The target is a MoaD/ThiS family protein from Anaerolinea thermolimosa.

Target sequence: MRNWDEARSLTGLSCLITMVSIMEINLYATLRSLVGQKKLELAWQPDLTLRGLLTRLTESYPSLQGKILDGDGSIVSHVRVFVNGRDAVFLPEGLDAQIAPGDKIDIFPPIGGGE

Starting minibinder sequence: DIFLRKKIVNLFKEIMQKLQQKGISEDDKKRYESIAENLYEAFLYNEKAQSESAMKSIIDVFIIILSELQ

All structures and binding outcomes described here are predicted by computation, not measured.

Once binder arginine 31 is changed to tyrosine, the variant is predicted to bind more loosely than the starting design, which serves as the reference. Arg31, on the second helix, forms a salt bridge with target Asp106 and lies against target Asn84 and Lys104. Tyrosine hydrogen bonds to Lys104 and removes the pairing of like charges there, but it gives up the bridge, and binder Asp27 also loses its own bridge to Lys104. These lost charge pairs probably outweigh the gains.

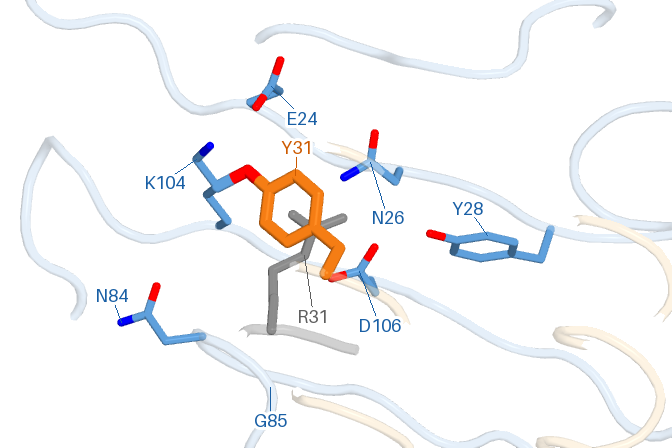
Arginine 31 (old side chain, gray) to tyrosine (new side chain, orange), with target residues in blue, including Asn84, Lys104 and Asp106. Here and below, any dashes link polar atoms that lie close in one sampled model; the text follows the consensus of the predictions, so the two can differ.

Predicted affinity is reduced when binder leucine 39, further along the same helix, is changed to arginine. Leucine rests against target Phe82, and arginine keeps that contact while adding a salt bridge to target Asp87. The contacts alone do not explain the decline, although holding a charged group partly out of water beside a hydrophobic patch may cost more than the bridge returns.

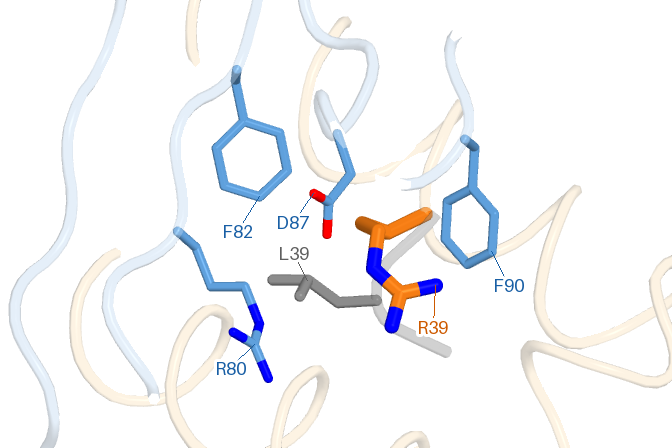
Leucine 39 to arginine, with target Arg80, Phe82, Asp87 and Phe90.

For the substitution of binder serine 57 to asparagine, on the third helix, the binding prediction is essentially unchanged from the reference. Serine hydrogen bonds to target Arg80, whereas asparagine only grazes target His78 and Ile111. The neutral hydrogen bond therefore seems to contribute little, and the starting design is retained.

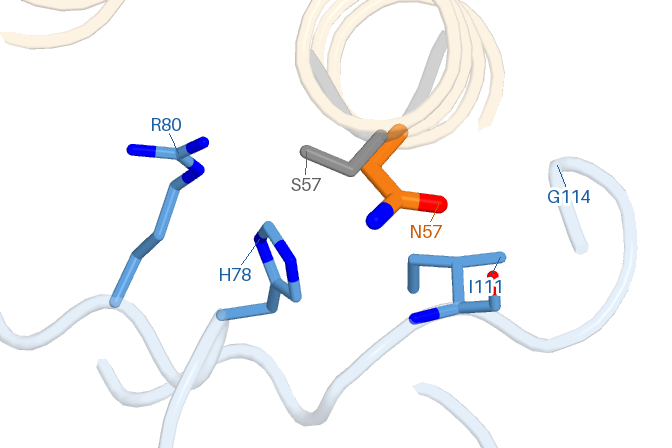
Serine 57 to asparagine, with target His78, Arg80 and Ile111.

With binder serine 53 changed to glutamate, the variant is expected to bind about as before. Serine hardly reaches target His78, while the longer glutamate lies against it and forms a hydrogen bond. A polar contact at the rim of an interface may do little more than replace bonds to water, which would account for the lack of benefit. The substitution is not kept.

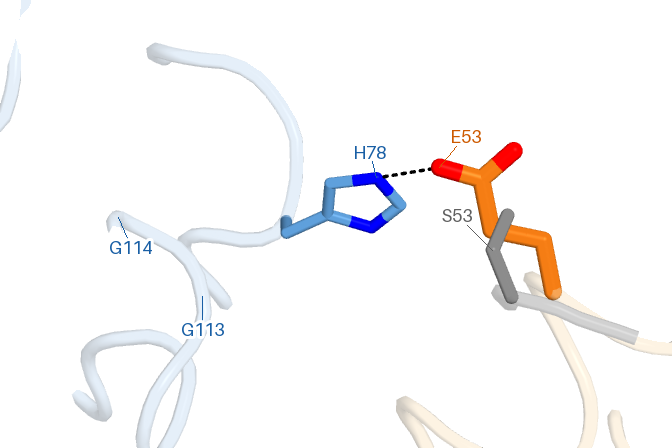
Serine 53 to glutamate, with target His78, Gly113 and Gly114.

Computed affinity improves after the substitution of binder tyrosine 32 to phenylalanine. Removing the hydroxyl from this second-helix residue exchanges a hydrogen bond to target Tyr28 for nonpolar contact with the same residue. Elsewhere, binder Arg31 settles against target Asp106, Asn38 bonds to the backbone of target Gly85, and Asn46 meets target Phe90. A plain aromatic ring plausibly fits beside Tyr28 better than one with a hydroxyl to satisfy. This variant becomes the reference.

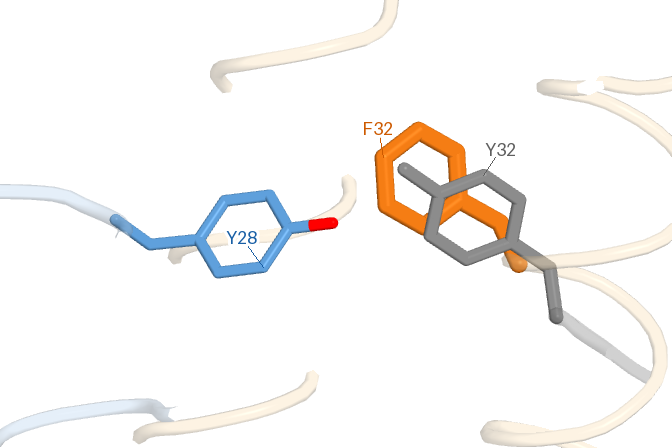
Tyrosine 32 to phenylalanine, with target Tyr28.

Changing binder arginine 31 to asparagine gives a prediction of much weaker binding than the new reference. In that reference, Arg31 lies along target Asn26 and Asp106, hydrogen bonds to target Tyr28 and forms the salt bridge with Asp106. Asparagine retains only a hydrogen bond to Asp106. A short, neutral amide apparently cannot replace the reach and charge of arginine.

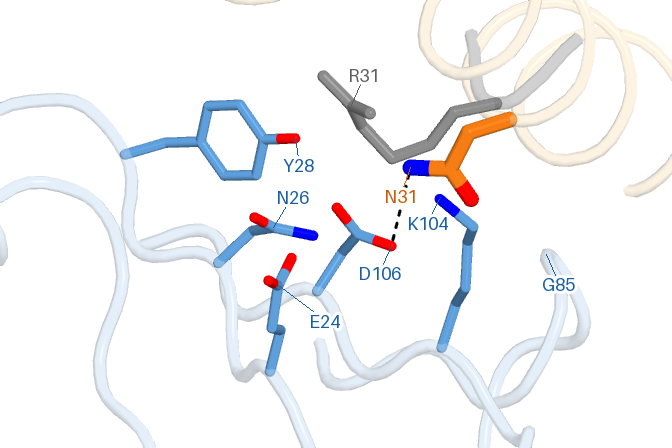
Arginine 31 to asparagine, with target Asn26, Tyr28, Lys104 and Asp106.

When binder leucine 39 is changed to phenylalanine, the modelled binding stays much as it was. The ring keeps the contact with target Phe82 and extends to target Arg80, Asp87 and Phe90. There is evidently room for a larger hydrophobic residue, but the broader contact brings no clear advantage, and leucine remains in the reference.

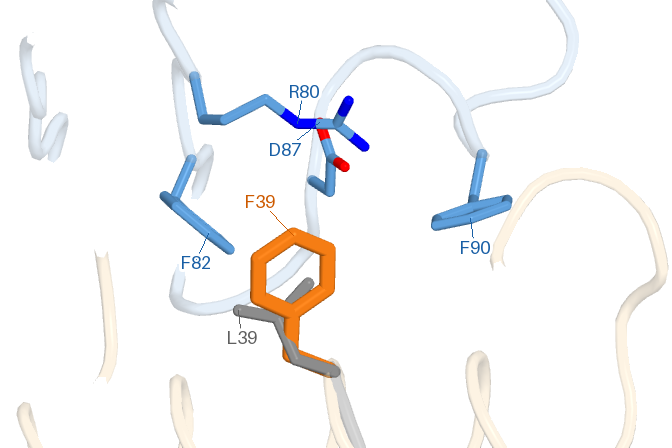
Leucine 39 to phenylalanine, with target Arg80, Phe82, Asp87 and Phe90.

Predicted affinity falls sharply after the substitution of binder arginine 31 to leucine. Leucine still touches target Asp106, but offers neither the salt bridge nor the hydrogen bond to target Tyr28, and binder Ile35 also loses contact with Asp106. A hydrocarbon side chain is a poor partner for a carboxylate. Since tyrosine, asparagine and leucine all lack the bridge, positive charge is the likeliest requirement here.

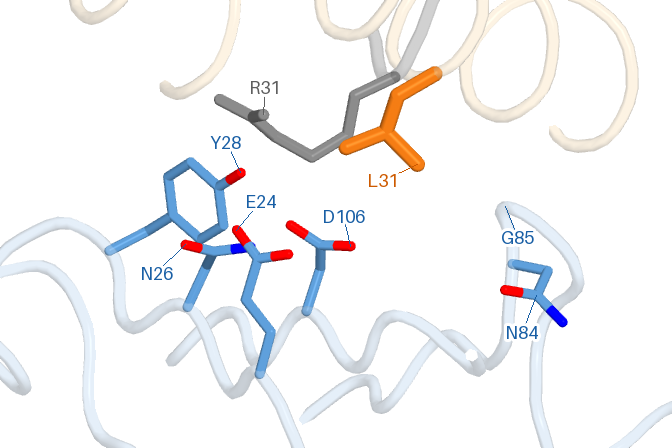
Arginine 31 to leucine, with target Asn26, Tyr28 and Asp106.

For binder serine 34 to phenylalanine, the computed binding is far weaker than that of the reference. Here the serine, on the second helix, only brushes target Asn84 and Gly85. Phenylalanine presses against Gly85 and Arg86 in the same loop, while binder Ile35 loses target Phe108 and Ala42 loses target Phe90. The bulky ring may act as a wedge, shifting the helix away from more valuable hydrophobic contacts.

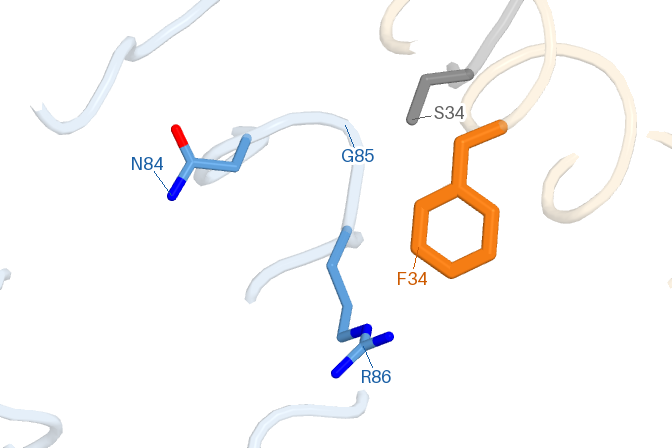
Serine 34 to phenylalanine, with target Asn84, Gly85 and Arg86.

Once binder isoleucine 35 is changed to tryptophan, the variant is predicted to bind far more loosely. Isoleucine sits in the middle of the interface, among target Phe82, Gly85, Asp106 and Phe108. The tryptophan variant cannot be placed on the target with confidence, so its contacts cannot be interpreted. The simplest inference is that the indole is too large for this space.

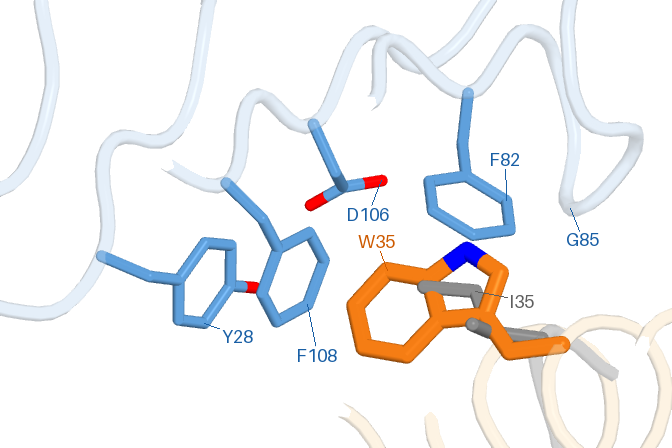
Isoleucine 35 to tryptophan, with target Tyr28, Phe82, Gly85, Asp106 and Phe108.

Expected affinity is reduced by the substitution of binder asparagine 38 to glutamine. Asparagine hydrogen bonds to the backbone of target Gly85. The longer glutamine keeps this bond, adds another to the backbone of target Asp87 and touches target Arg86. However, binder Arg31 fits less closely against target Asp106, and Ala42 parts from target Phe90. The extra length may improve local bonding at the expense of how the whole helix sits.

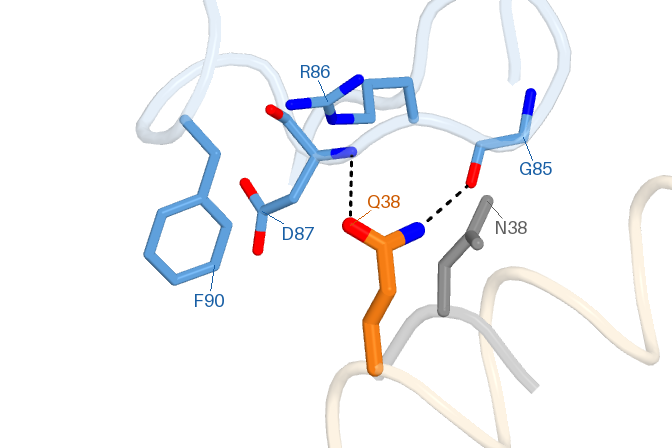
Asparagine 38 to glutamine, with target Gly85, Arg86, Asp87 and Phe90.

With binder isoleucine 35 changed to glutamate, the prediction is for weaker binding than the reference. Glutamate reaches the same target residues as isoleucine, but brings a negative charge close to Asp106 and into the aromatic surroundings of Phe82 and Phe108. Repulsion and the cost of burying a carboxylate are the probable penalties. Taken with the tryptophan variant, this suggests a site that selects for both moderate size and nonpolar character.

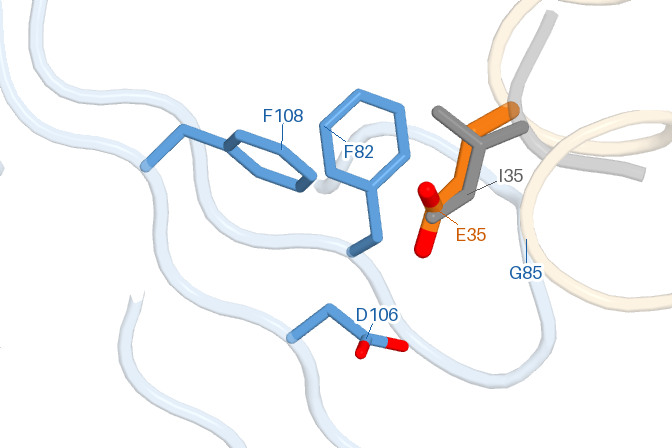
Isoleucine 35 to glutamate, with target Phe82, Gly85, Asp106 and Phe108.

After binder serine 57 is changed to aspartate, the variant is predicted to bind more tightly. Serine touches target Arg80 and hydrogen bonds to it. Aspartate forms a salt bridge with that arginine and also hydrogen bonds to target His78, lying close against both. Asparagine, similar in size but neutral, made no difference in the earlier background, so the gain probably comes from the negative charge. This variant, carrying Phe32 and Asp57, becomes the reference.

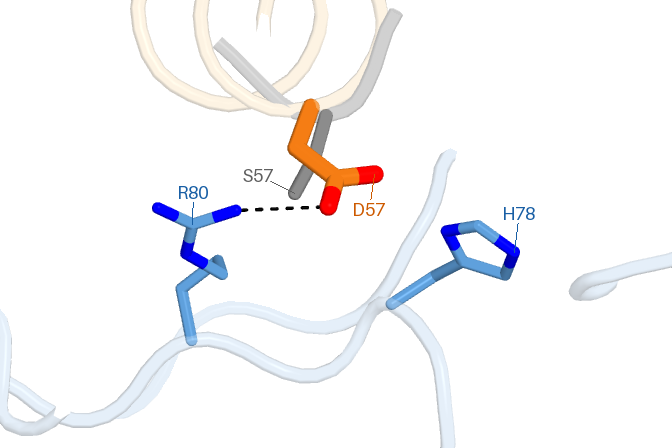
Serine 57 to aspartate, with target His78 and Arg80.

Modelled affinity is about the same after the substitution of binder aspartate 27 to asparagine. The salt bridge from this second-helix residue to target Lys104 gives way to a glancing contact, while binder Asp60 gains hydrogen bonds to the backbone of target Gly112 and Gly113. Either the peripheral bridge is worth little or these distant gains offset its loss. Aspartate is retained.

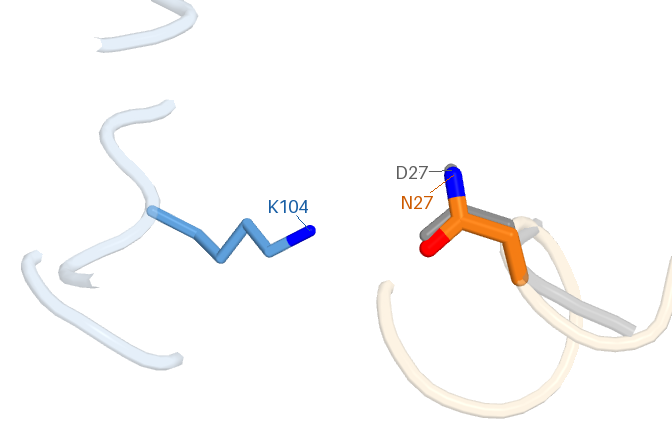
Aspartate 27 to asparagine, with target Lys104.

For binder leucine 39 to valine, the binding prediction is effectively level with the reference. The smaller side chain still meets target Phe82, although binder Ala49 loses contact with target Phe90. As valine, leucine and phenylalanine fare similarly and arginine fares worse, nonpolar character seems to matter more than size at this position. The reference is unchanged.

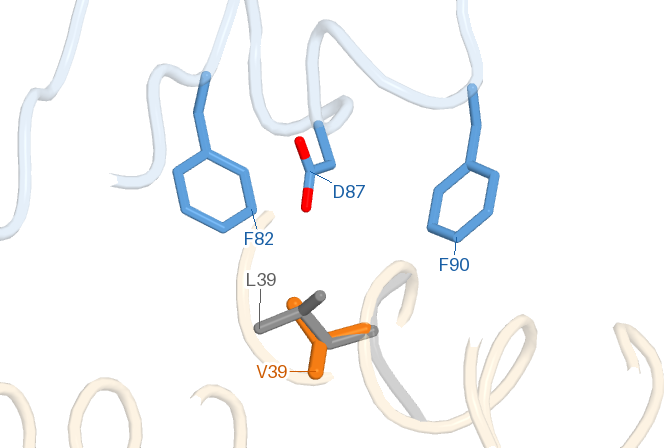
Leucine 39 to valine, with target Phe82, Asp87 and Phe90.

When binder arginine 31 is changed to leucine, this time with Asp57 present, the variant is expected to bind much more loosely. Leucine again merely touches target Asp106, without the salt bridge or the hydrogen bond to target Tyr28. Binder Ile35, Asn38 and Asn46 also lose close contact with target Asp106, Gly85 and Phe90, respectively. The charge pair on the third helix evidently does not make the one on the second dispensable.

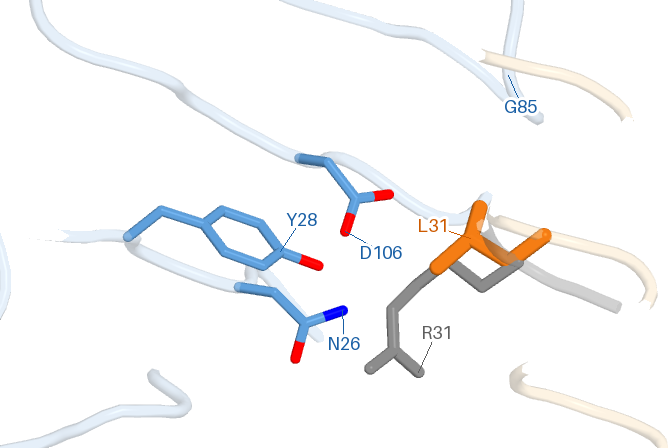
Arginine 31 to leucine in the Asp57 background, with target Asn26, Tyr28, Gly85 and Asp106.

The best design overall combines tyrosine 32 to phenylalanine with serine 57 to aspartate. It is predicted to bind far better than the starting design, and its interface is modelled with confidence.

Final minibinder sequence: DIFLRKKIVNLFKEIMQKLQQKGISEDDKKRFESIAENLYEAFLYNEKAQSESAMKDIIDVFIIILSELQ

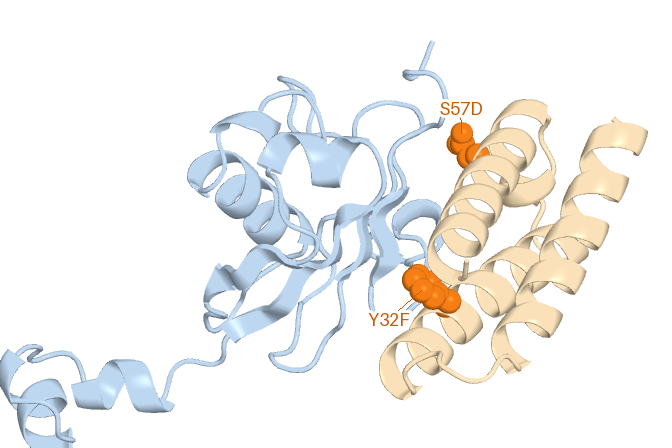
The whole final complex, with the target in pale blue, the binder in pale orange and the side chains that differ from the start as orange spheres.

Against this target, the predictions favor a hydrophobic center flanked by complementary charges. Binder position 35 needs a moderately sized nonpolar residue such as isoleucine against target Phe82 and Phe108. Position 32 does better with phenylalanine than with tyrosine beside target Tyr28, and position 39 accepts nonpolar residues of varied size. Around this center, the favored residues are arginine at 31, facing target Asp106, and aspartate at 57, facing target Arg80 and His78. Binder Val61, Ile64 and Ile65 also cover Phe108, and Glu68 pairs with target Arg32, but these positions are untested.

Along the target loop around Gly85, the predictions favor compact polar residues, with serine at binder position 34 and asparagine at 38. They argue against removing the charge at 31, adding bulk at 34 or 35, lengthening the side chain at 38, and placing an acid at 35 or arginine at 39. Polar contacts from positions 27 and 53 appear to matter little, and additional contacts help predicted binding only when they seem to suit the local chemistry and leave the central fit intact.